The target is a TY-Chap N-terminal domain-containing protein from Actinomycetes: MSEWAEFGRDLTEALRDVADRVFLIVFLPANPKVYVQFAGGQHEVEAQAAGPEVVPWADVSGMTEAGWVPPSGFDPPNWTFTLPVPALTAEYAALAQRCVVALRDVYQVSDPRGLVYKAWREGEWPAAAESWSDERIATRDVGENPLEMRWLKIPPAQG

The starting binder is a nanobody: QVQLQESGGGLVQAGGSLRLSCAGSGRNFDLDNNAWFRQAPGKEREFVSSIRAFTGRTVYRDSVKGRFTIARDNAANAVYLQMNSLKPEDTAVYYCAADDYSDGALYWGQGTQVTVSS

Predicted structure:
């Protein structure tokens, strides 16, 4: 089994843990501009891959063929894909494979064992319609940073 | 330790504008999420606006949308709240807040008084 196949399966499972307010960045420490990243919401996982302004040498046709949505003209300048949740295992696997294509084939990362990750859950803030009492402020979920991604065998980034 | 200092408050007529500033100290201020809260006498502290460090996403209390704008200046280690079309009900002490990037603890400034005359 290839190292990329193992990475893809690990990422498939890790993406299930990208829940509301969870963020995950997978990147190459030797060139940190090479990354895929994820933001968890209540109803979706939003994935991004480094766009042409970040990696101007990357072959854009490979990104489109893998199913990435091209960067928009106003925000953000990255390739995107939004996975509505709850999702099937096959849908998480397809997103993970989309990330493998970006990293392996487009950004030419030769070995996924050179990748590292950062992950965290942000603390709560009030929604637009909320007023929080001092007691609610004191009991807020403070989040967790660093967050361990138990299914990823690549190491967490130092620092 | 993160320290926050608000400035820019004062007395203004209804319909006027003020710009609040929050100067932050600390090694990782540019990684902290920031918010403005306000408290009128006899009322609970209420959320006004926030900005997330990683995404730049902003949130506004419904009553201030379209009138207030939060912005960060990482080079100056500062967060701003531009307040336009001020109303008497905006009168309050305004507090800058940040959640520490590493442990999530909330830090508060001392507050700055905003008074909107009718």
């Amino acid at each position: 089994m290839s190292e990329w196949a193992e990475f893809g399966r690990d990422l498939t499972e890790a993406l299930r843990d990208v829940a509301d307010r969870v963020f995950l960045i997978v990147f190459l420490p030797a060139n940190p501009k090479v990354y895929v990243q994820f933001a968890g919401g209540q109803h979706e996982v939003e994935a991004q891959a480094a766009g042409p302004e970040v990696v101007p040498w990357a072959d854009v046709s490979g990104m489109t063929e893998a199913g990435w949505v091209p960067p928009s003209g106003f925000d953000p300048p990255n390739w995107t894909f939004t996975l509505p949740v709850p999702a099937l295992t096959a849908e998480y696997a397809a997103l993970a494979q989309r990330c493998v294509v970006a990293l392996r084939d487009v950004y030419q990362v030769s070995d996924p064992r050179g990748l590292v990750y950062k992950a965290w859950r942000e603390g709560e803030w009030p929604a637009a319609a909320e007023s929080w009492s001092d007691e609610r402020i004191a009991t807020r979920d403070v989040g967790e940073n660093p967050l361990e991604m138990r299914w990823l065998k690549i190491p967490p980034a130092q620092g | 330790q993160v320290q926050l200092q608000e400035s820019g408050g004062g007395l203004v007529q209804a319909g006027g504008s003020l710009r609040l500033s929050c100067a932050g100290s600390g090694r990782n201020f540019d990684l902290d999420n920031n918010a403005w809260f306000r408290q009128a006498p006899g009322k609970e502290r209420e959320f006004v606006s926030s900005i997330r460090a990683f995404t730049g996403r902003t949130v506004y209390r419904d009553s201030v949308k379209g009138r207030f704008t939060i912005a960060r200046d990482n080079a100056a280690n500062a967060v701003y709240l531009q307040m336009n079309s001020l109303k008497p009900e905006d009168t309050a002490v305004y507090y800058c807040a940040a959640d520490d990037y590493s442990d999530g603890a909330l830090y508060w400034g001392q507050g700055t008084q905003v008074t909107v005359s009718s």

Residues are numbered sequentially along each chain, not by an antibody scheme. The site on the target combines strand residues, including Phe23, Ile25 and Trp120, with the stretch from Glu122 to Asn145, which is mostly loop. All structures and effects here come from computational prediction, not experiment. Each round alters the best binder so far, called the parent sequence.

## Round 1: Positions 33, 35, 54 and 101

Alanine in place of Asn33, serine in place of Ala35, valine in place of Phe54 and lysine in place of Tyr101 are together predicted to weaken binding greatly. No reliable pose emerges. In the parent, residues 33 and 35 touch the target's Trp125, while Phe54 lies against its Phe23, Ile25 and Trp120. Shrinking these side chains may cost packing, but their effects cannot be separated.

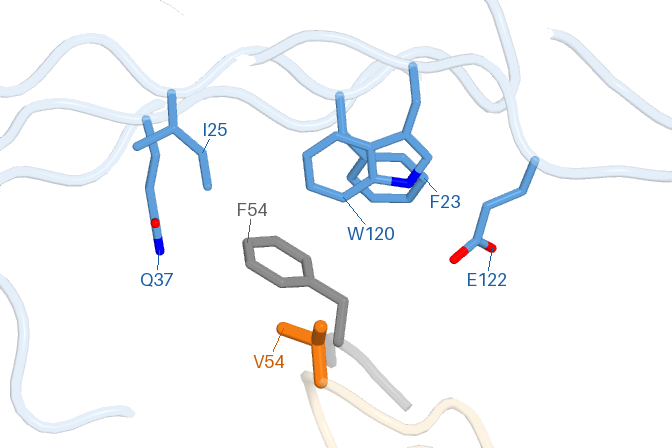
Valine in place of Phe54, overlaid on the parent's pose near target Phe23, Ile25 and Trp120, with the old side chain gray, the new orange and the target blue. Each close-up shows one of several predicted models, with close polar atoms joined by dashes; the text counts only contacts that most of the models share.

## Round 2: Position 55

Lysine in place of Thr55 is predicted to weaken binding. The threonine, in CDR2, only grazes the target's Phe23, and the variant's placement is uncertain, so the contacts offer no explanation.

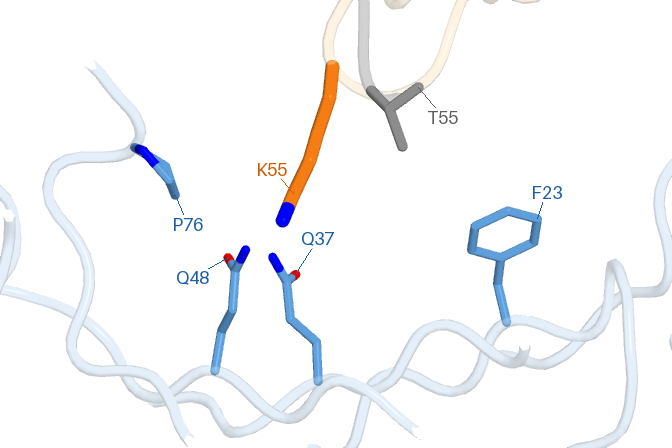
Lysine in place of Thr55, overlaid on the parent's pose near target Phe23, Gln37 and Gln48.

## Round 3: Positions 97, 98, 99 and 106

With serine in place of Ala97, leucine in place of Ala98, glycine in place of Asp99 and phenylalanine in place of Leu106, predicted binding falls sharply. The model finds no dependable pose. Glycine cannot reproduce Asp99's hydrogen bond to target Trp125 or its salt bridge with Arg140, which is one possible cause.

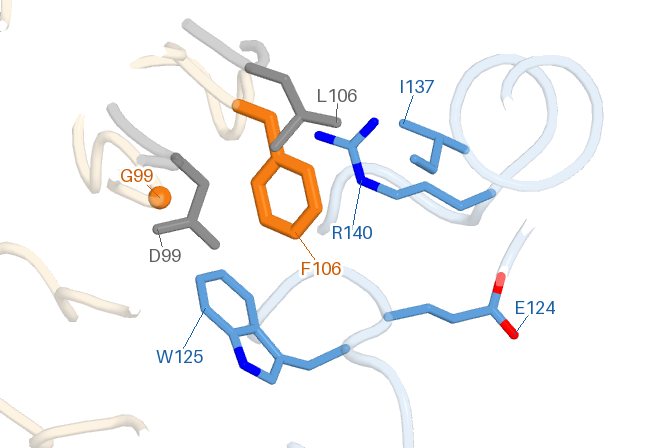
Phenylalanine in place of Leu106 and glycine in place of Asp99, near target Trp125 and Arg140.

## Round 4: Positions 33, 59, 101 and 106

Histidine in place of Asn33, isoleucine in place of Val59, phenylalanine in place of Tyr101 and isoleucine in place of Leu106 leave predicted binding about unchanged. His33 hydrogen-bonds to target Trp125, and Phe101 packs against Glu122, Gly123 and Trp125. However, residue 59 loses target Ala128, and the binder's Asp99 loses its hydrogen bond to Trp125. Gains and losses apparently cancel, and the parent stays.

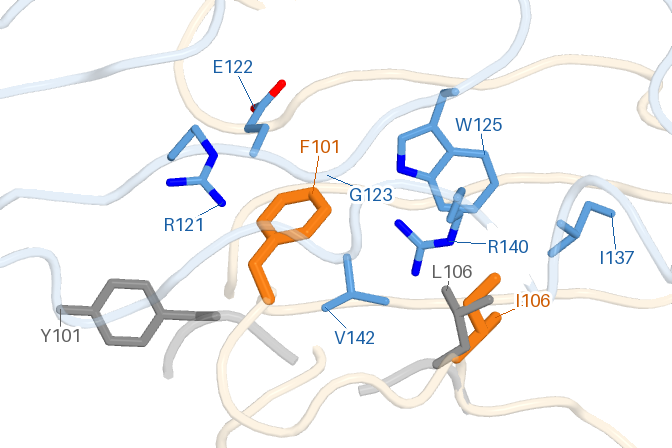
Phenylalanine in place of Tyr101 and isoleucine in place of Leu106, near target Glu122, Trp125 and Arg140, with the parent overlaid on the new pose.

## Round 5: Positions 55, 98, 99 and 103

Arginine in place of Thr55, glycine in place of Ala98, serine in place of Asp99 and asparagine in place of Asp103 are predicted to weaken binding severely. No trustworthy pose results. The set removes the charge paired with target Arg140 and again puts a long cation at 55, and either might contribute.

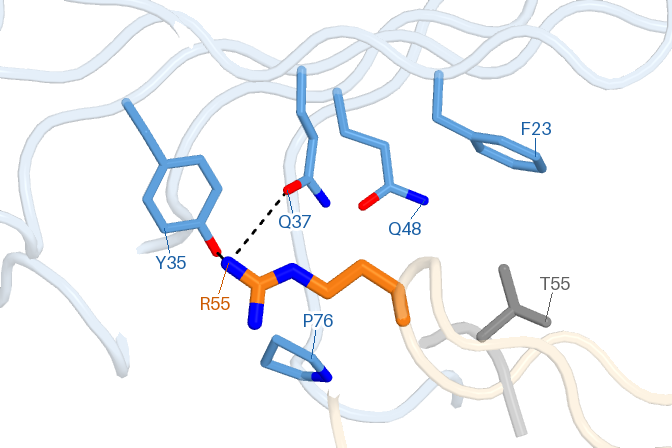
Arginine in place of Thr55, near target Phe23, Gln37 and Gln48.

## Round 6: Position 99

Asparagine in place of Asp99 is, by itself, predicted to weaken binding. The amide keeps aspartate's shape but cannot form a salt bridge with target Arg140. This parent may depend on that pairing, though the variant's pose is too uncertain to tell.

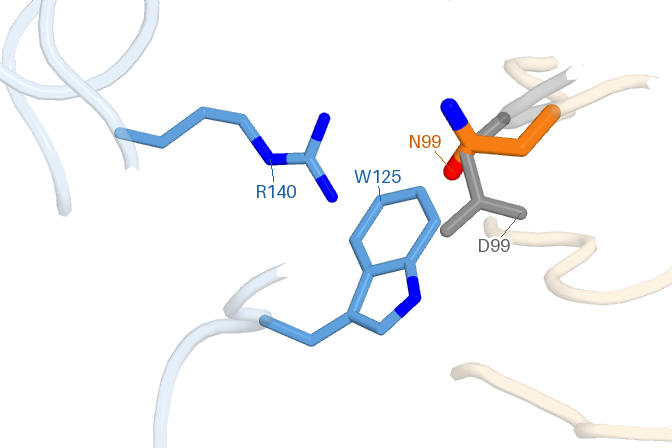
Asparagine in place of Asp99, overlaid on the parent's pose beside target Trp125 and Arg140.

## Round 7: Positions 99, 101, 102 and 104

Asparagine in place of Asp99, serine in place of Tyr101, threonine in place of Ser102 and leucine in place of Gly104 are predicted to strengthen binding. Asn99 hydrogen-bonds to the target's Arg140 and Gly123 backbone, Ser101 touches Trp120, and Thr102 makes little contact. Leu104 trades glycine's backbone hydrogen bond to Arg140 for packing along target Val142, Gly143 and Glu144.

Asparagine was unfavorable alone, so its companions presumably supply the gain or change its setting, though none can be credited individually. All four substitutions enter the parent sequence.

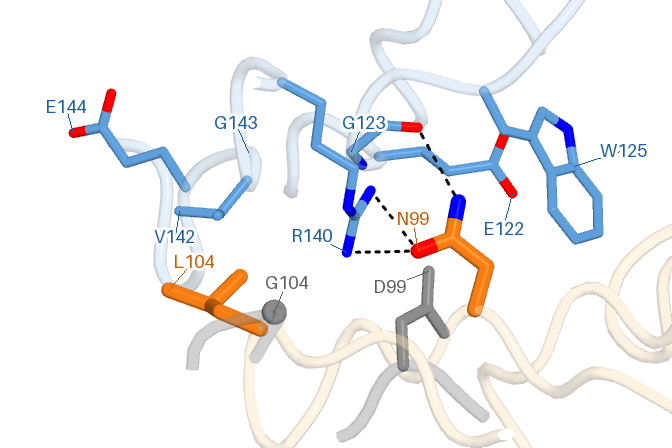
Asparagine in place of Asp99 and leucine in place of Gly104, near target Gly123, Trp125, Arg140 and Val142.

## Round 8: Position 54

Tyrosine in place of Phe54 lowers predicted binding. The ring still meets target Phe23, Ile25 and Trp120, but loses the contact the parent now makes with Gln37. This largely nonpolar patch may accommodate the added hydroxyl poorly.

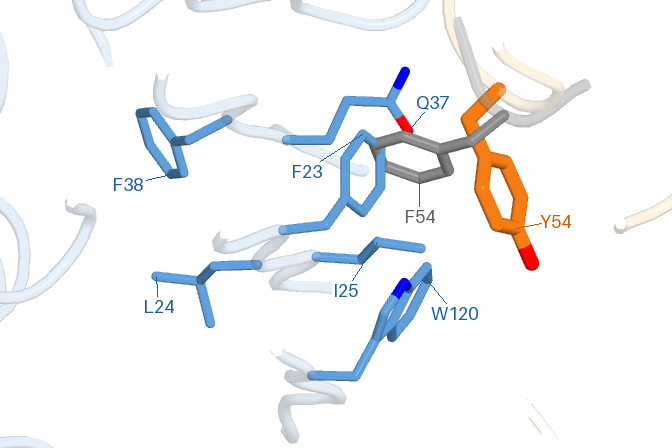
Tyrosine in place of Phe54, among target Phe23, Ile25, Gln37 and Trp120.

## Round 9: Position 50

Threonine in place of Ser50 is predicted to weaken binding substantially. Serine rests against target Trp125, whereas threonine holds no consistent contact, and the binder's Leu104 also loses target Val142. There may be too little room beside the indole ring for a branched side chain.

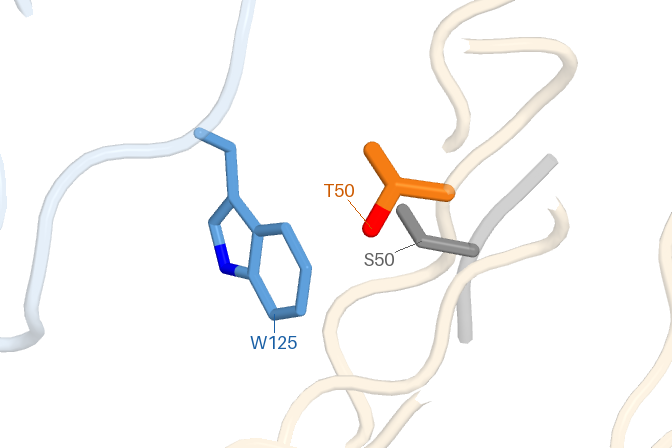
Threonine in place of Ser50, beside target Trp125.

## Round 10: Position 33

Serine in place of Asn33 is predicted to strengthen binding. The shorter side chain retains the parent's hydrogen bond to target Glu122 and its packing against Trp125. Meanwhile, the binder's Arg52 and Phe54 gain backbone-mediated hydrogen bonds with target Gly40 and Gln48, respectively, suggesting that CDR2 settles more closely. Ser33 is carried forward.

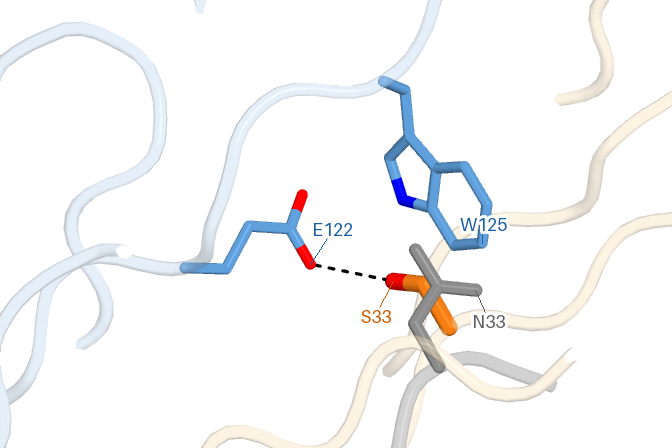
Serine in place of Asn33, beside target Glu122 and Trp125.

## Round 11: Position 99

Aspartate in place of Asn99, a reversion, makes little difference to predicted binding. It restores the salt bridge with target Arg140 but brings a negative charge close to Glu122. Attraction and repulsion plausibly offset each other, and the parent keeps asparagine.

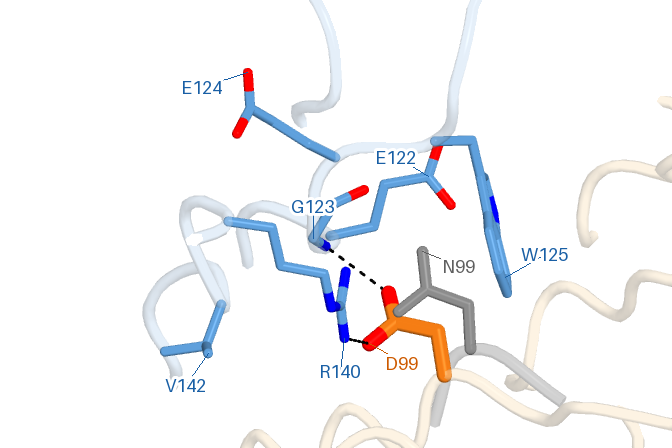
Aspartate in place of Asn99, near target Glu122, Trp125 and Arg140.

## Round 12: Position 33

Lysine in place of Ser33 is predicted to weaken binding markedly. Despite its complementary charge, lysine forms no salt bridge with target Glu122 and loses serine's hydrogen bond to it. The CDR2 hydrogen bonds gained in round 10 also disappear. The chain is probably too long to position its amino group usefully.

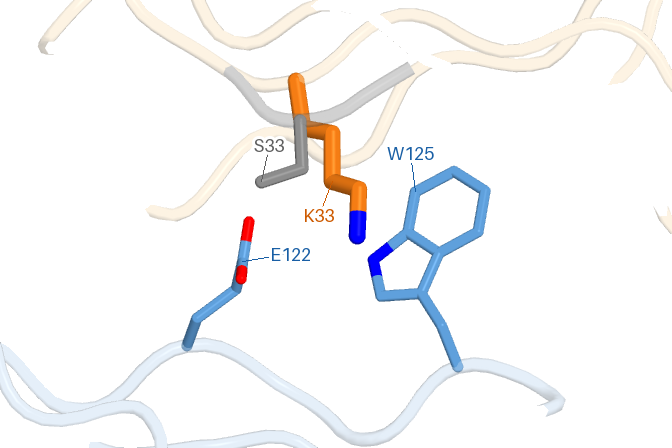
Lysine in place of Ser33, beside target Glu122 and Trp125.

## Round 13: Positions 53, 55, 99 and 106

Phenylalanine in place of Ala53, asparagine in place of Thr55, serine in place of Asn99 and tyrosine in place of Leu106 bring a large drop in predicted binding. The pose shifts, and Phe53 finds no lasting partner. Asn55, Ser99 and Tyr106 all make new hydrogen bonds, but residues 99 and 106 no longer pack against target Trp125. The polar gains seem not to repay that loss.

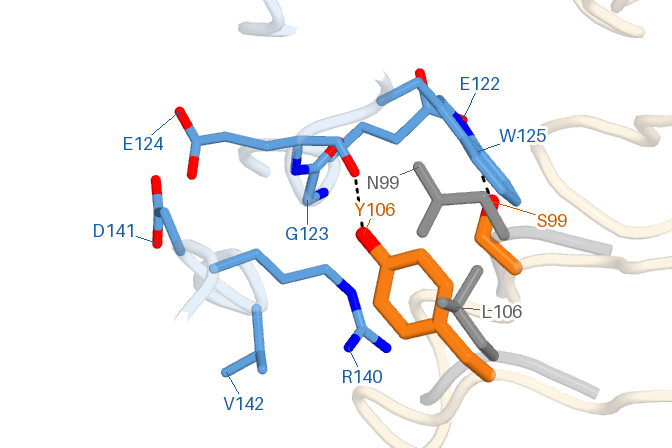
Tyrosine in place of Leu106 and serine in place of Asn99, near target Glu122, Trp125 and Arg140.

## Round 14: Positions 54, 98, 99 and 104

Glycine in place of Phe54, phenylalanine in place of Ala98, leucine in place of Asn99 and tyrosine in place of Leu104 are predicted to weaken binding greatly. The complex has no well-defined pose. Removing the ring that covers target Phe23, Ile25 and Trp120 is a plausible cause, but is not tested alone.

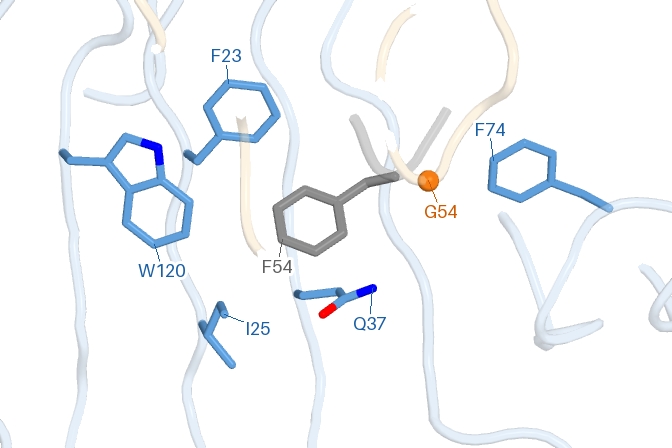
Glycine in place of Phe54, overlaid on the parent's pose near target Phe23, Ile25 and Trp120.

## Round 15: Position 99

Leucine in place of Asn99 is predicted to weaken binding. Similar in size, it still packs against target Trp125 but cannot hydrogen-bond to Arg140 or the Gly123 backbone. The position appears to need polarity as well as fit.

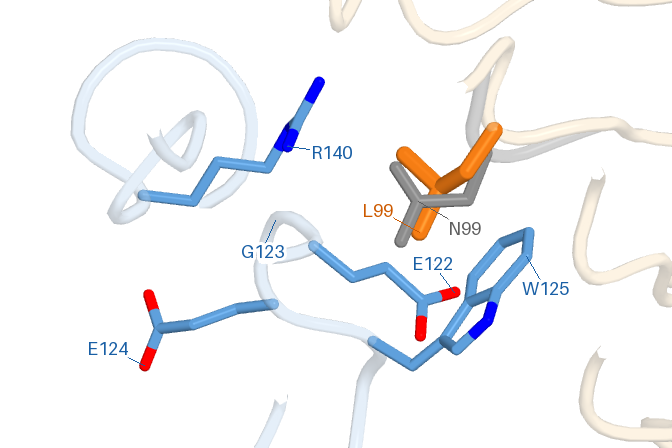
Leucine in place of Asn99, near target Gly123, Trp125 and Arg140.

## Round 16: Position 34

Methionine in place of Asn34 is predicted to strengthen binding. Neither residue does more than brush target Trp125, so direct contact does not explain the gain. Elsewhere, the binder's Leu31, Ala53 and Phe54 gain packing against target Trp120, Phe23 and Phe38, respectively. Methionine may act indirectly by supporting CDR1 and CDR2, and it is retained.

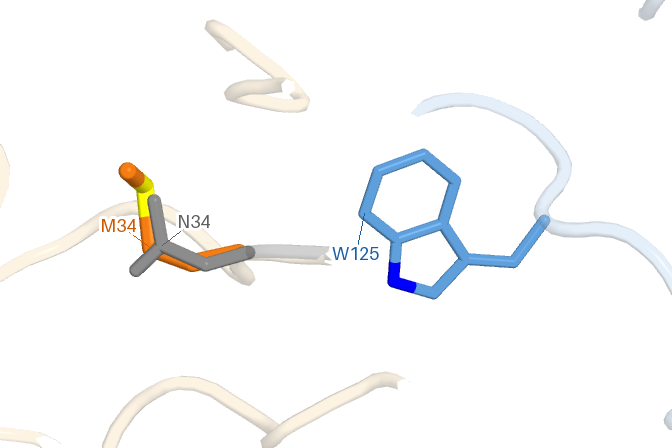
Methionine in place of Asn34, near target Trp125.

## What the predictions favor

The best design carries Ser33, Met34, Asn99, Ser101, Thr102 and Leu104, and is predicted to bind far more strongly than the starting nanobody: QVQLQESGGGLVQAGGSLRLSCAGSGRNFDLDSMAWFRQAPGKEREFVSSIRAFTGRTVYRDSVKGRFTIARDNAANAVYLQMNSLKPEDTAVYYCAANDSTDLALYWGQGTQVTVSS

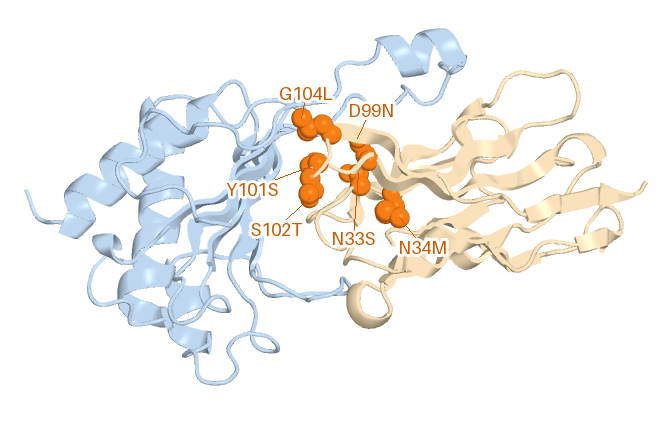
The final complex, with the target pale blue, the binder pale orange and the substituted side chains as orange spheres.

Two regions carry the modelled interface. The target's patch around Phe23, Ile25 and Trp120 favors a nonpolar ring at binder position 54. The target's Trp125 is surrounded by binder residues 33, 35, 37, 50, 99 and 106. Here the predictions favor small serines at 33 and 50, and a polar residue at 99 that reaches target Arg140. Aspartate and asparagine serve about equally once CDR3 carries Ser101, Thr102 and Leu104, with the leucine lying along target Val142 to Glu144. Behind these contacts, methionine is preferred to asparagine at 34.

The predictions disfavor lysine at 33 or 55, threonine at 50, tyrosine at 54 and leucine at 99. They also caution against combinations that strip packing from the target's Trp125 or remove the binder's ring at 54.